Designing a minibinder against sorting nexin 10a

How can a small helical protein grip a surface made largely of loops, where aromatic rings lie among positive charges? The rings offer nonpolar surface to cover, but nearby polar groups are costly to bury without partners. This site on sorting nexin 10a, from jawed vertebrates, poses that problem for a 63-residue minibinder.

Target sequence: LQEFISVCVQNPRLHKSDFWHTHIDYEICVHTNSMCFRKKTSFVRRRYSEFVWLRNCLEQNALIIELPRLPPWNPFFSLKNTEQVNQRMKGLQEFLEIVLHTPLLLSDSRLHLFLQSDLSTAKIERCARGKTRYTVAEAIQRSSSGSEEAFSVRGAHLL

Starting binder: SIAELLYSEIQRLKAARGDPEARARIEDRIRDLFNQDEFPDGVLTEEERRRLRERVEEVMRSA

The predicted pose of the binder on its target:
Amino acid sequence: LQEFISVCVQNPRLHKSDFWHTHIDYEICVHTNSMCFRKKTSFVRRRYSEFVWLRNCLEQNALIIELPRLPPWNPFFSLKNTEQVNQRMKGLQEFLEIVLHTPLLLSDSRLHLFLQSDLSTAKIERCARGKTRYTVAEAIQRSSSGSEEAFSVRGAHLL
Amino acid sequence: SIAELLYSEIQRLKAARGDPEARARIEDRIRDLFNQDEFPDGVLTEEERRRLRERVEEVMRSA
Repeated sequence: LQEFISVCVQNPRLHKSDFWHTHIDYEICVHTNSMCFRKKTSFVRRRYSEFVWLRNCLEQNALIIELPRLPPWNPFFSLKNTEQVNQRMKGLQEFLEIVLHTPLLLSDSRLHLFLQSDLSTAKIERCARGKTRYTVAEAIQRSSSGSEEAFSVRGAHLL
Repeated sequence: SIAELLYSEIQRLKAARGDPEARARIEDRIRDLFNQDEFPDGVLTEEERRRLRERVEEVMRSA
């Protein structure tokens, strides 16, 4: 049986609570039979700045690996411009496709928390450093999305 | 810098007094610049965000 990892970044959502609190997040869907992942299917929503945070995390641990680029931060980006939103979304998917097919990067627990938990980036950092009352496995399990079949005994070596 | 862009747009908003269409376009631009999805680390501090927001609100009130 050949292992696969499929990732999509899709369904942009504009959040407008008021003029000063407007942002877009994107749905990340992971579908995989890889034993590196705790869930076979997961859905989380992440903002562009959370991807920037993730890349910085991976860069800290990537001694020799050249990391893929993110869509650039652009001061002329418009939240109402559908083409710009779609272009960014596609770039975010391309980033994750490369990351998830780079085995050395799959050992970083922050990557798995980013993909399969709804924790904020601050909470991900604390959890990864062992400073929360719950473990990485517990944070991913508590997420309300996806299949739990990836929780097999083999999932322990991901951490 | 993003702060310089915002200051520029704030001045344009102020100069557009009495022109509601121009003000609406400038306000959209300010919203987009200000909400550039969690500015990359170190672009604007929380204090700078607060001060710029206060400046925008002041100018918007003076329509």

Every structure here is modelled, and every outcome comes from a computed interface score rather than an experiment. Each round mutates the binder, beginning from the best design so far.

Problem 1. Binder Arg29 hydrogen-bonds to the backbone of target Pro75, Gln36 to the backbones of target Asn74 and Phe77, and Arg53 rests against target Trp20. How do Arg29Phe, Gln36Tyr and Arg53Ile fare together?

Solution. The variant ranks far lower than the start and cannot be placed reliably on the target. Lost backbone hydrogen bonds may contribute, although no mutation is tested alone.

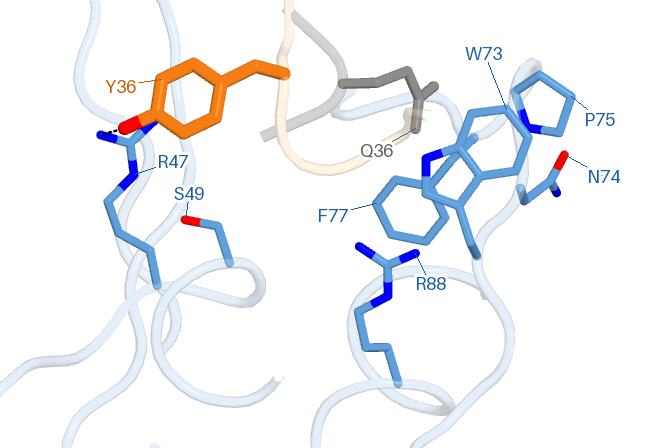
Gln36Tyr near target Trp73, Asn74 and Phe77, with the old side chain gray, the new one orange and target residues blue. Here and below, any dashes link polar atoms that lie close in one sampled model; the text follows the consensus of the predictions, so the two can differ.

Problem 2. Binder Leu33 lies against target Pro75, while Asn35 hydrogen-bonds to the backbone of target Phe19 and touches Thr22. What follows from Leu33Phe and Asn35Lys?

Solution. This pair comes out far behind in the prediction, with no dependable bound structure. The larger ring may fit poorly, or lysine may fail to replace the short amide's hydrogen bond.

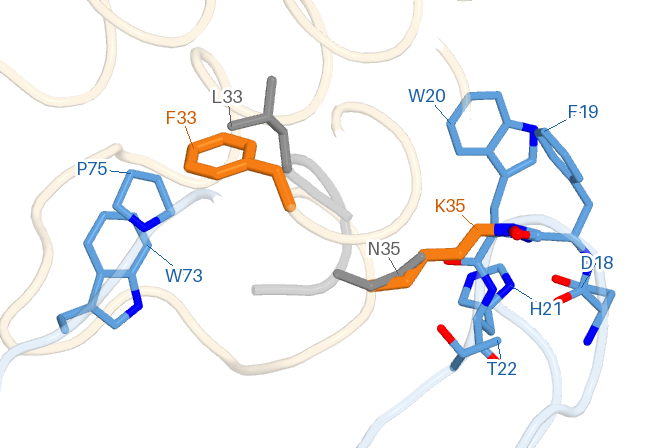
Asn35Lys and Leu33Phe with target Phe19, Thr22 and Pro75.

Problem 3. Binder Asp37 and Glu38, both in a loop, form salt bridges with target Arg47, and Arg29 contacts target Pro75 and Phe76. What do Arg29Phe, Asp37Ala and Glu38Lys do?

Solution. By the score the result is far inferior, and its contacts are uncertain. Removing both acids while adding a positive charge near target Arg47 plausibly turns attraction into repulsion.

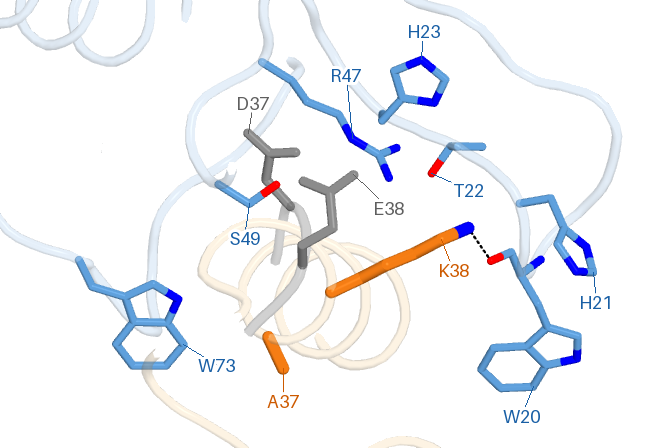
Glu38Lys and Asp37Ala with target Arg47 and Ser49.

Problem 4. In helix 2, binder Arg31 touches target Phe19 and Thr22 but sits near the like charge of target Lys80. Leu33 meets target Pro75. How do Arg31Phe and Leu33Arg rank?

Solution. They rank lower, and the model settles on no clear arrangement. Any relief of repulsion may be outweighed by placing a charge against the nonpolar proline ring.

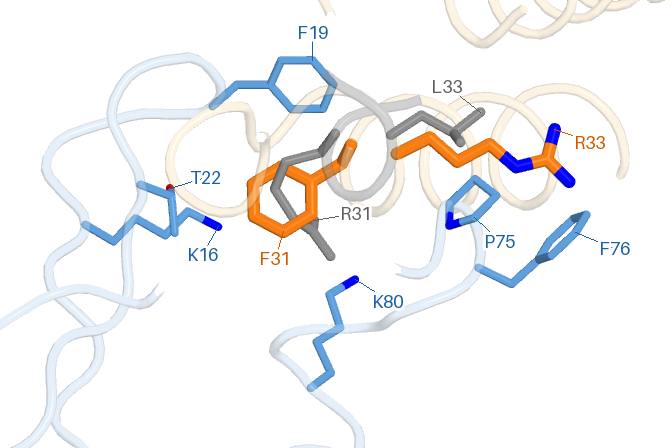
Arg31Phe and Leu33Arg with target Phe19, Pro75 and Lys80.

Problem 5. Binder Asp37 pairs with target Arg47. In helix 3, Arg53 and Glu57 contact target Trp20, the latter through a hydrogen bond. What happens with Asp37Ser, Arg53Gln and Glu57Asp?

Solution. The prediction puts this variant behind. All three side chains shorten and might lose reach, but without a trustworthy structure the cause stays open.

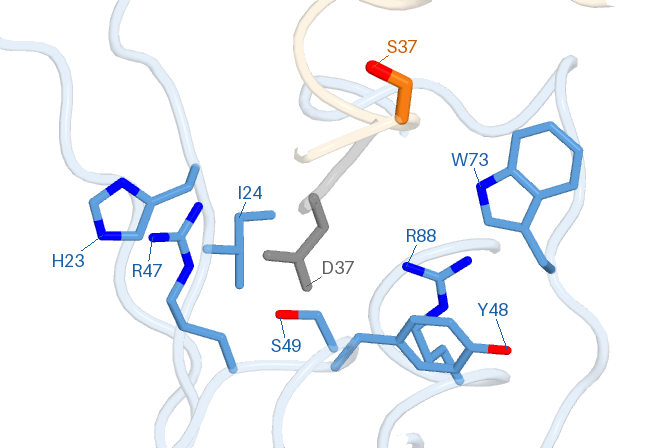
Asp37Ser, laid onto the earlier design's pose, near target Arg47 and Tyr48.

Problem 6. Binder Val56 and Glu57 both lie against target Trp20, and Asp37 contacts target Arg47 and Tyr48. Where do Asp37Ala, Val56Thr and Glu57Ile leave the design?

Solution. It ranks far lower, with its placement unresolved. Threonine adds polarity to a nonpolar contact and isoleucine's side chain cannot hydrogen-bond, so a poorer setting for the tryptophan is one possibility.

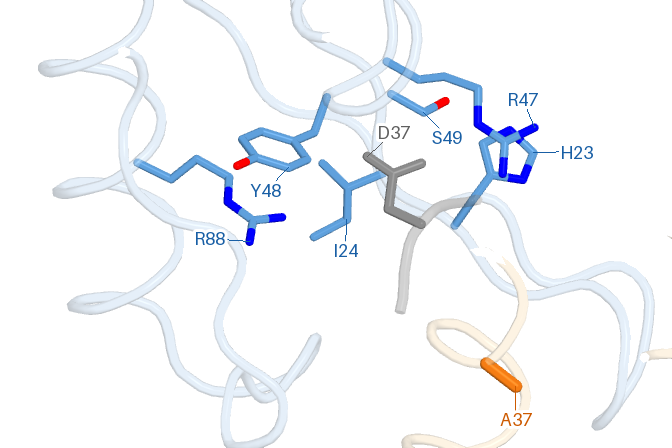
Asp37Ala, laid onto the earlier design's pose, near target Arg47, Tyr48 and Ser49.

Problem 7. Binder Ile30 touches target Phe19, Gln36 lies against target Trp73 and Phe77, and Glu57 hydrogen-bonds to target Trp20. What is the effect of Ile30Tyr, Gln36Tyr and Glu57Met?

Solution. The variant is far inferior by the score, so the start remains the best design so far. No reliable complex emerges. Two tyrosines may crowd the interface, and methionine is a poor hydrogen-bond acceptor.

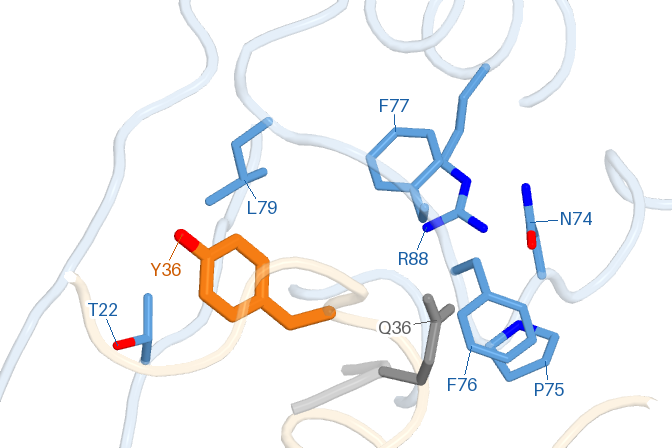
Gln36Tyr with target Asn74, Phe77 and Arg88.

Problem 8. Binder Asn35 hydrogen-bonds to the backbone of target Phe19, Asp37 pairs with target Arg47, and Phe39 leans on target Trp73. How do Asn35Ser, Asp37Gly and Phe39Met compare?

Solution. They come out ahead in the prediction, and all three are carried forward. Ser35 only grazes target Thr22, His23 and Leu79, Gly37 has no lasting contact, and Met39 stays against target Trp73. Binder Pro40 and Val43 gain contacts with target Val52 and Trp73 respectively, while Arg31 nears the like charge of target Lys16. Smaller, more flexible residues may let the loop settle differently, offsetting the lost salt bridge.

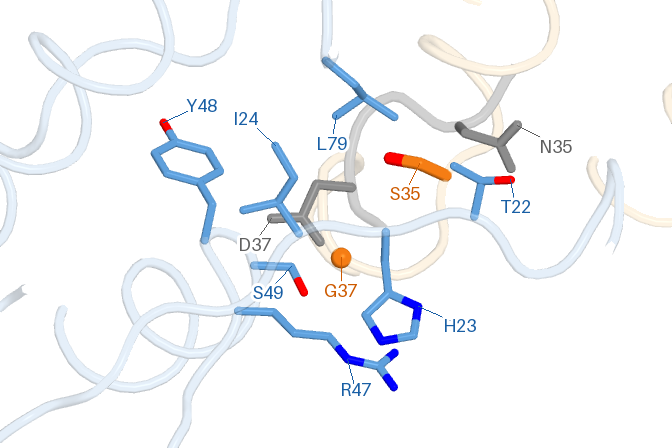
Asn35Ser and Asp37Gly with target Thr22, His23, Arg47 and Leu79.

Problem 9. Binder Ala24 makes no persistent contact, and Leu33 now only brushes target Pro75. What comes of Ala24Lys and Leu33Arg?

Solution. The pair ranks lower than the best design so far, and its binding geometry is uncertain. Leu33Arg is shared with round 4, suggesting that charge is unwelcome there.

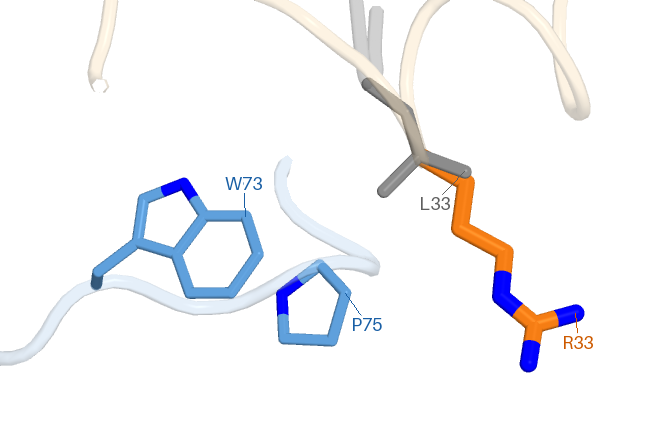
Leu33Arg, laid onto the earlier design's pose, beside target Trp73 and Pro75.

Problem 10. Binder Ile2, in helix 1, touches target Trp73, Gln36 currently has no stable partner, and Arg53 meets target Trp20. How do Ile2Met, Gln36Thr and Arg53Tyr fare?

Solution. They fall far behind in the prediction and yield no credible placement. Packing at either tryptophan could suffer, but the contacts do not identify a cause.

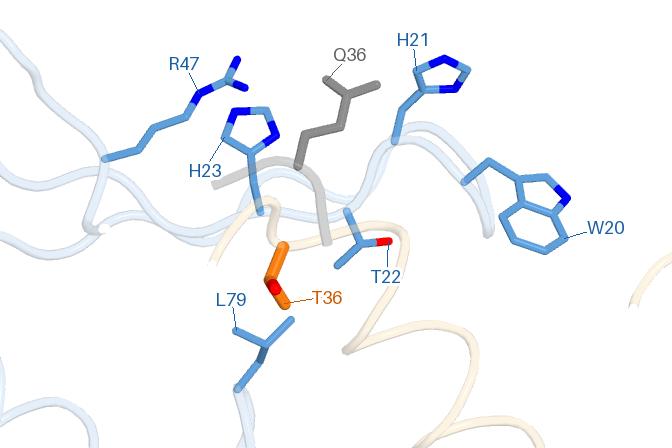
Gln36Thr, laid onto the earlier design's pose, with target Thr22, Arg47 and Leu79.

Problem 11. Binder Arg31 touches target Phe19 and Thr22, close to target Lys16 and Lys80, and Arg53 contacts target Trp20. What do Arg31Pro and Arg53Ala bring?

Solution. The design ranks far lower, and its interface cannot be modelled with confidence. Proline probably disturbs helix 2, while alanine offers the tryptophan little surface.

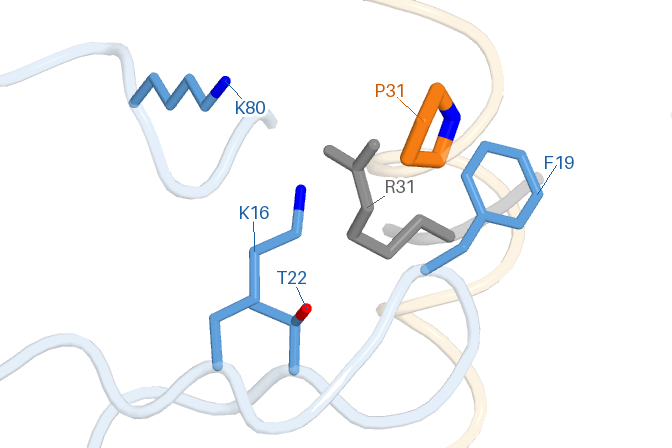
Arg31Pro with target Lys16, Phe19, Thr22 and Lys80.

Problem 12. Binder Leu33 lightly contacts target Pro75, and Glu57 hydrogen-bonds to target Trp20. Where do Leu33Ile and Glu57Asp place?

Solution. They rank about level with the best design so far and are not kept. Ile33 sits against target Pro75, and Asp57 preserves the hydrogen bond. Binder Val56 and Met60 reach target Phe19, while Asp32 loses its packing against target Ser78. Both mutations conserve side-chain chemistry, which may explain the tolerance.

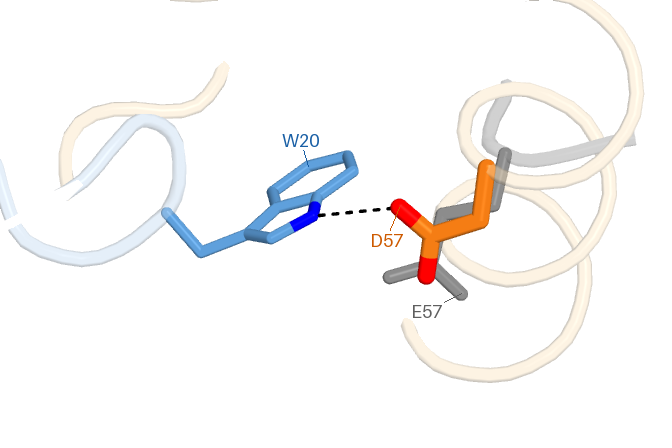
Glu57Asp beside target Trp20.

Problem 13. Binder Glu27, in helix 2, skims target Phe19, and Glu38 in the loop no longer holds a consistent contact. What results from Glu27Leu and Glu38Pro?

Solution. The variant is superior by the score and becomes the best design so far. Leu27 rests on target Phe19, and Pro38 grazes target Ser49 and Trp73. Binder Ser35 gains a backbone hydrogen bond to target Arg47, and Gln36 regains target Trp73 and the Asn74 backbone. Binder Arg31 moves away from target Lys16, and Val43 from target Trp73. Leucine probably suits the aromatic ring better than an acid does, and proline may steady the loop, but their shares cannot be separated.

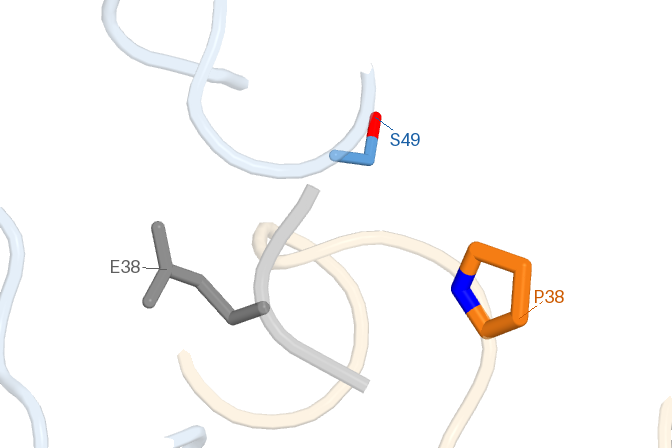
Glu38Pro near target Ser49, with the old binder laid onto the new pose.

Problem 14. Along helix 3, binder Arg53 and Glu57 contact target Trp20, while Met60 has no regular partner. How do Arg53Met, Glu57Asp and Met60Arg perform?

Solution. The combination ranks higher and is carried forward. Met53 lies against target Trp20, Asp57 keeps the hydrogen bond to it, and Arg60 reaches target Phe19. Binder Asp32 gains contact with target Leu79, though Arg31 again approaches target Lys16. Fuller coverage of the two rings may account for the gain, with no single mutation shown to be responsible.

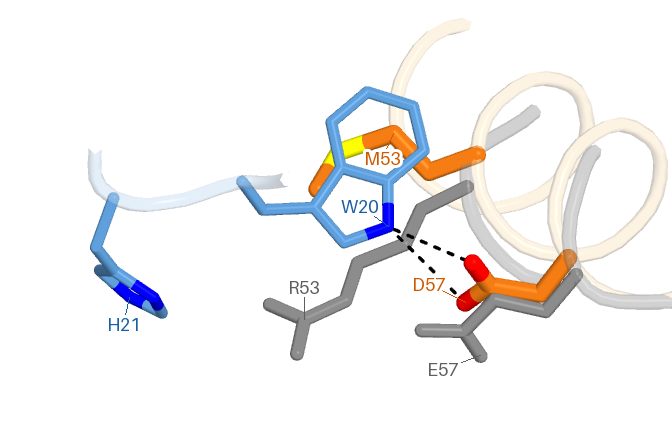
Glu57Asp and Arg53Met with target Trp20 and His21.

Problem 15. Binder Glu9, in helix 1, has no sustained target contact, whereas Leu33 now touches both target Trp73 and Pro75. What happens with Glu9Asn and Leu33Arg?

Solution. This variant comes out far behind in the prediction, without a well-defined complex. A charge between two rings is the likelier cause, although asparagine could also weaken helix 1.

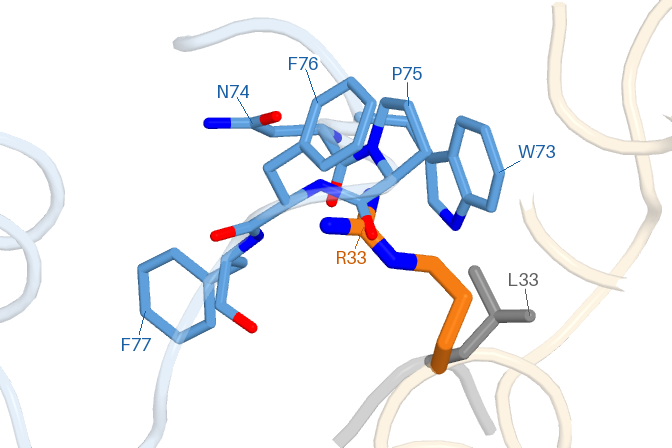
Leu33Arg, laid onto the earlier design's pose, with target Trp73, Asn74 and Pro75.

Problem 16. Neither Ser8 nor Glu54 of the binder steadily engages the target, and Leu33 meets target Trp73 and Pro75. How do Ser8Arg, Leu33Arg and Glu54Ala rank?

Solution. They rank far lower, and the new contacts cannot be assigned. Suspicion falls on Leu33Arg, the only one that replaces a contacting residue.

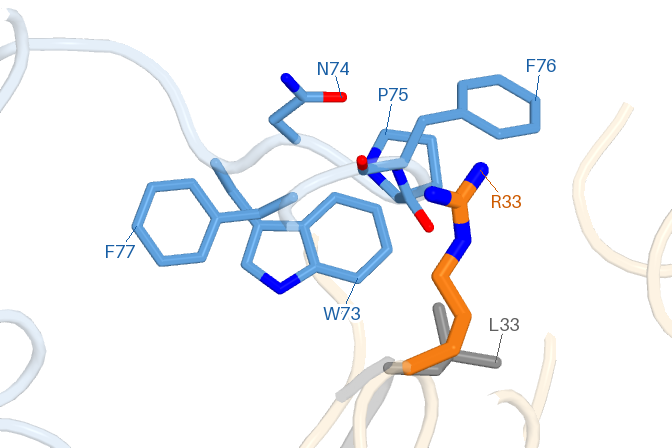
Leu33Arg, laid onto the earlier design's pose, along target Trp73 to Phe77.

Problem 17. Binder Glu9 and Lys14 lack stable target partners, while Leu33 lies against target Trp73 and Pro75. What do Glu9Asn, Lys14Arg and Leu33Arg give?

Solution. The result is far inferior by the score, with no reliable bound arrangement. Adding the conservative Lys14Arg does not rescue the pair from round 15, presumably because the charge at position 33 remains.

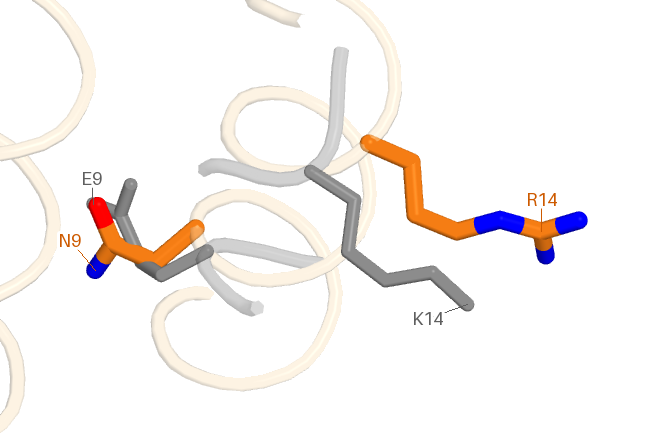
Lys14Arg and Glu9Asn, laid onto the earlier design's pose, with no target residue close enough to draw.

The best design overall comes from round 14. It ranks far higher than the start, has a confidently predicted interface, and carries Glu27Leu, Asn35Ser, Asp37Gly, Glu38Pro, Phe39Met, Arg53Met, Glu57Asp and Met60Arg.

Final binder: SIAELLYSEIQRLKAARGDPEARARILDRIRDLFSQGPMPDGVLTEEERRRLMERVDEVRRSA

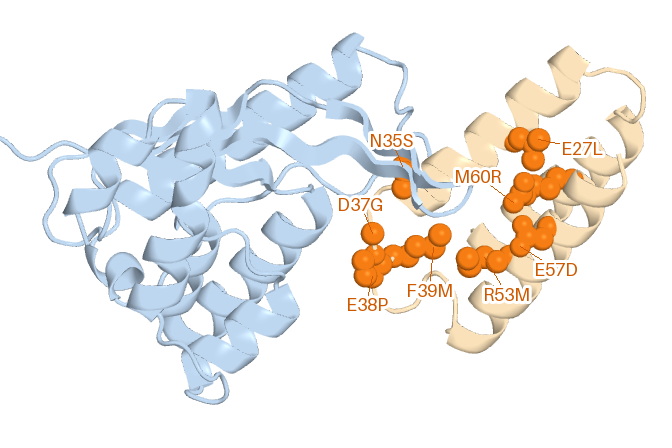
The final complex, with the target pale blue, the binder pale orange and side chains that differ from the start as orange spheres.

The predictions favor a binder that covers two nonpolar patches. Around target Phe19 and Trp20, they favor hydrophobic side chains at binder positions 27, 30, 34, 53 and 56, with Arg31 and Arg60 lying against the phenylalanine. An acid of either length at position 57 hydrogen-bonds to the tryptophan. Around target Trp73 and Pro75, binder Ile2, Leu33, Met39 and Pro40 supply the cover, and isoleucine also appears tolerated at 33.

Polar contacts complete the modelled interface. Binder Asp28 pairs with target Lys80, Asp32 hydrogen-bonds to the backbone of target Leu79, and Gln36 to target Arg88 and the Asn74 backbone. Serine at 35, glycine at 37 and proline at 38 belong to the favored combination, so the starting salt bridges to target Arg47 appear dispensable in that setting.

The predictions disfavor designs with arginine or phenylalanine at binder position 33, tyrosine or threonine at 36, proline at 31, or a nonpolar residue at 57. Each is tested only alongside other mutations, so these cautions are inferences, and the most consistent is to keep arginine out of position 33.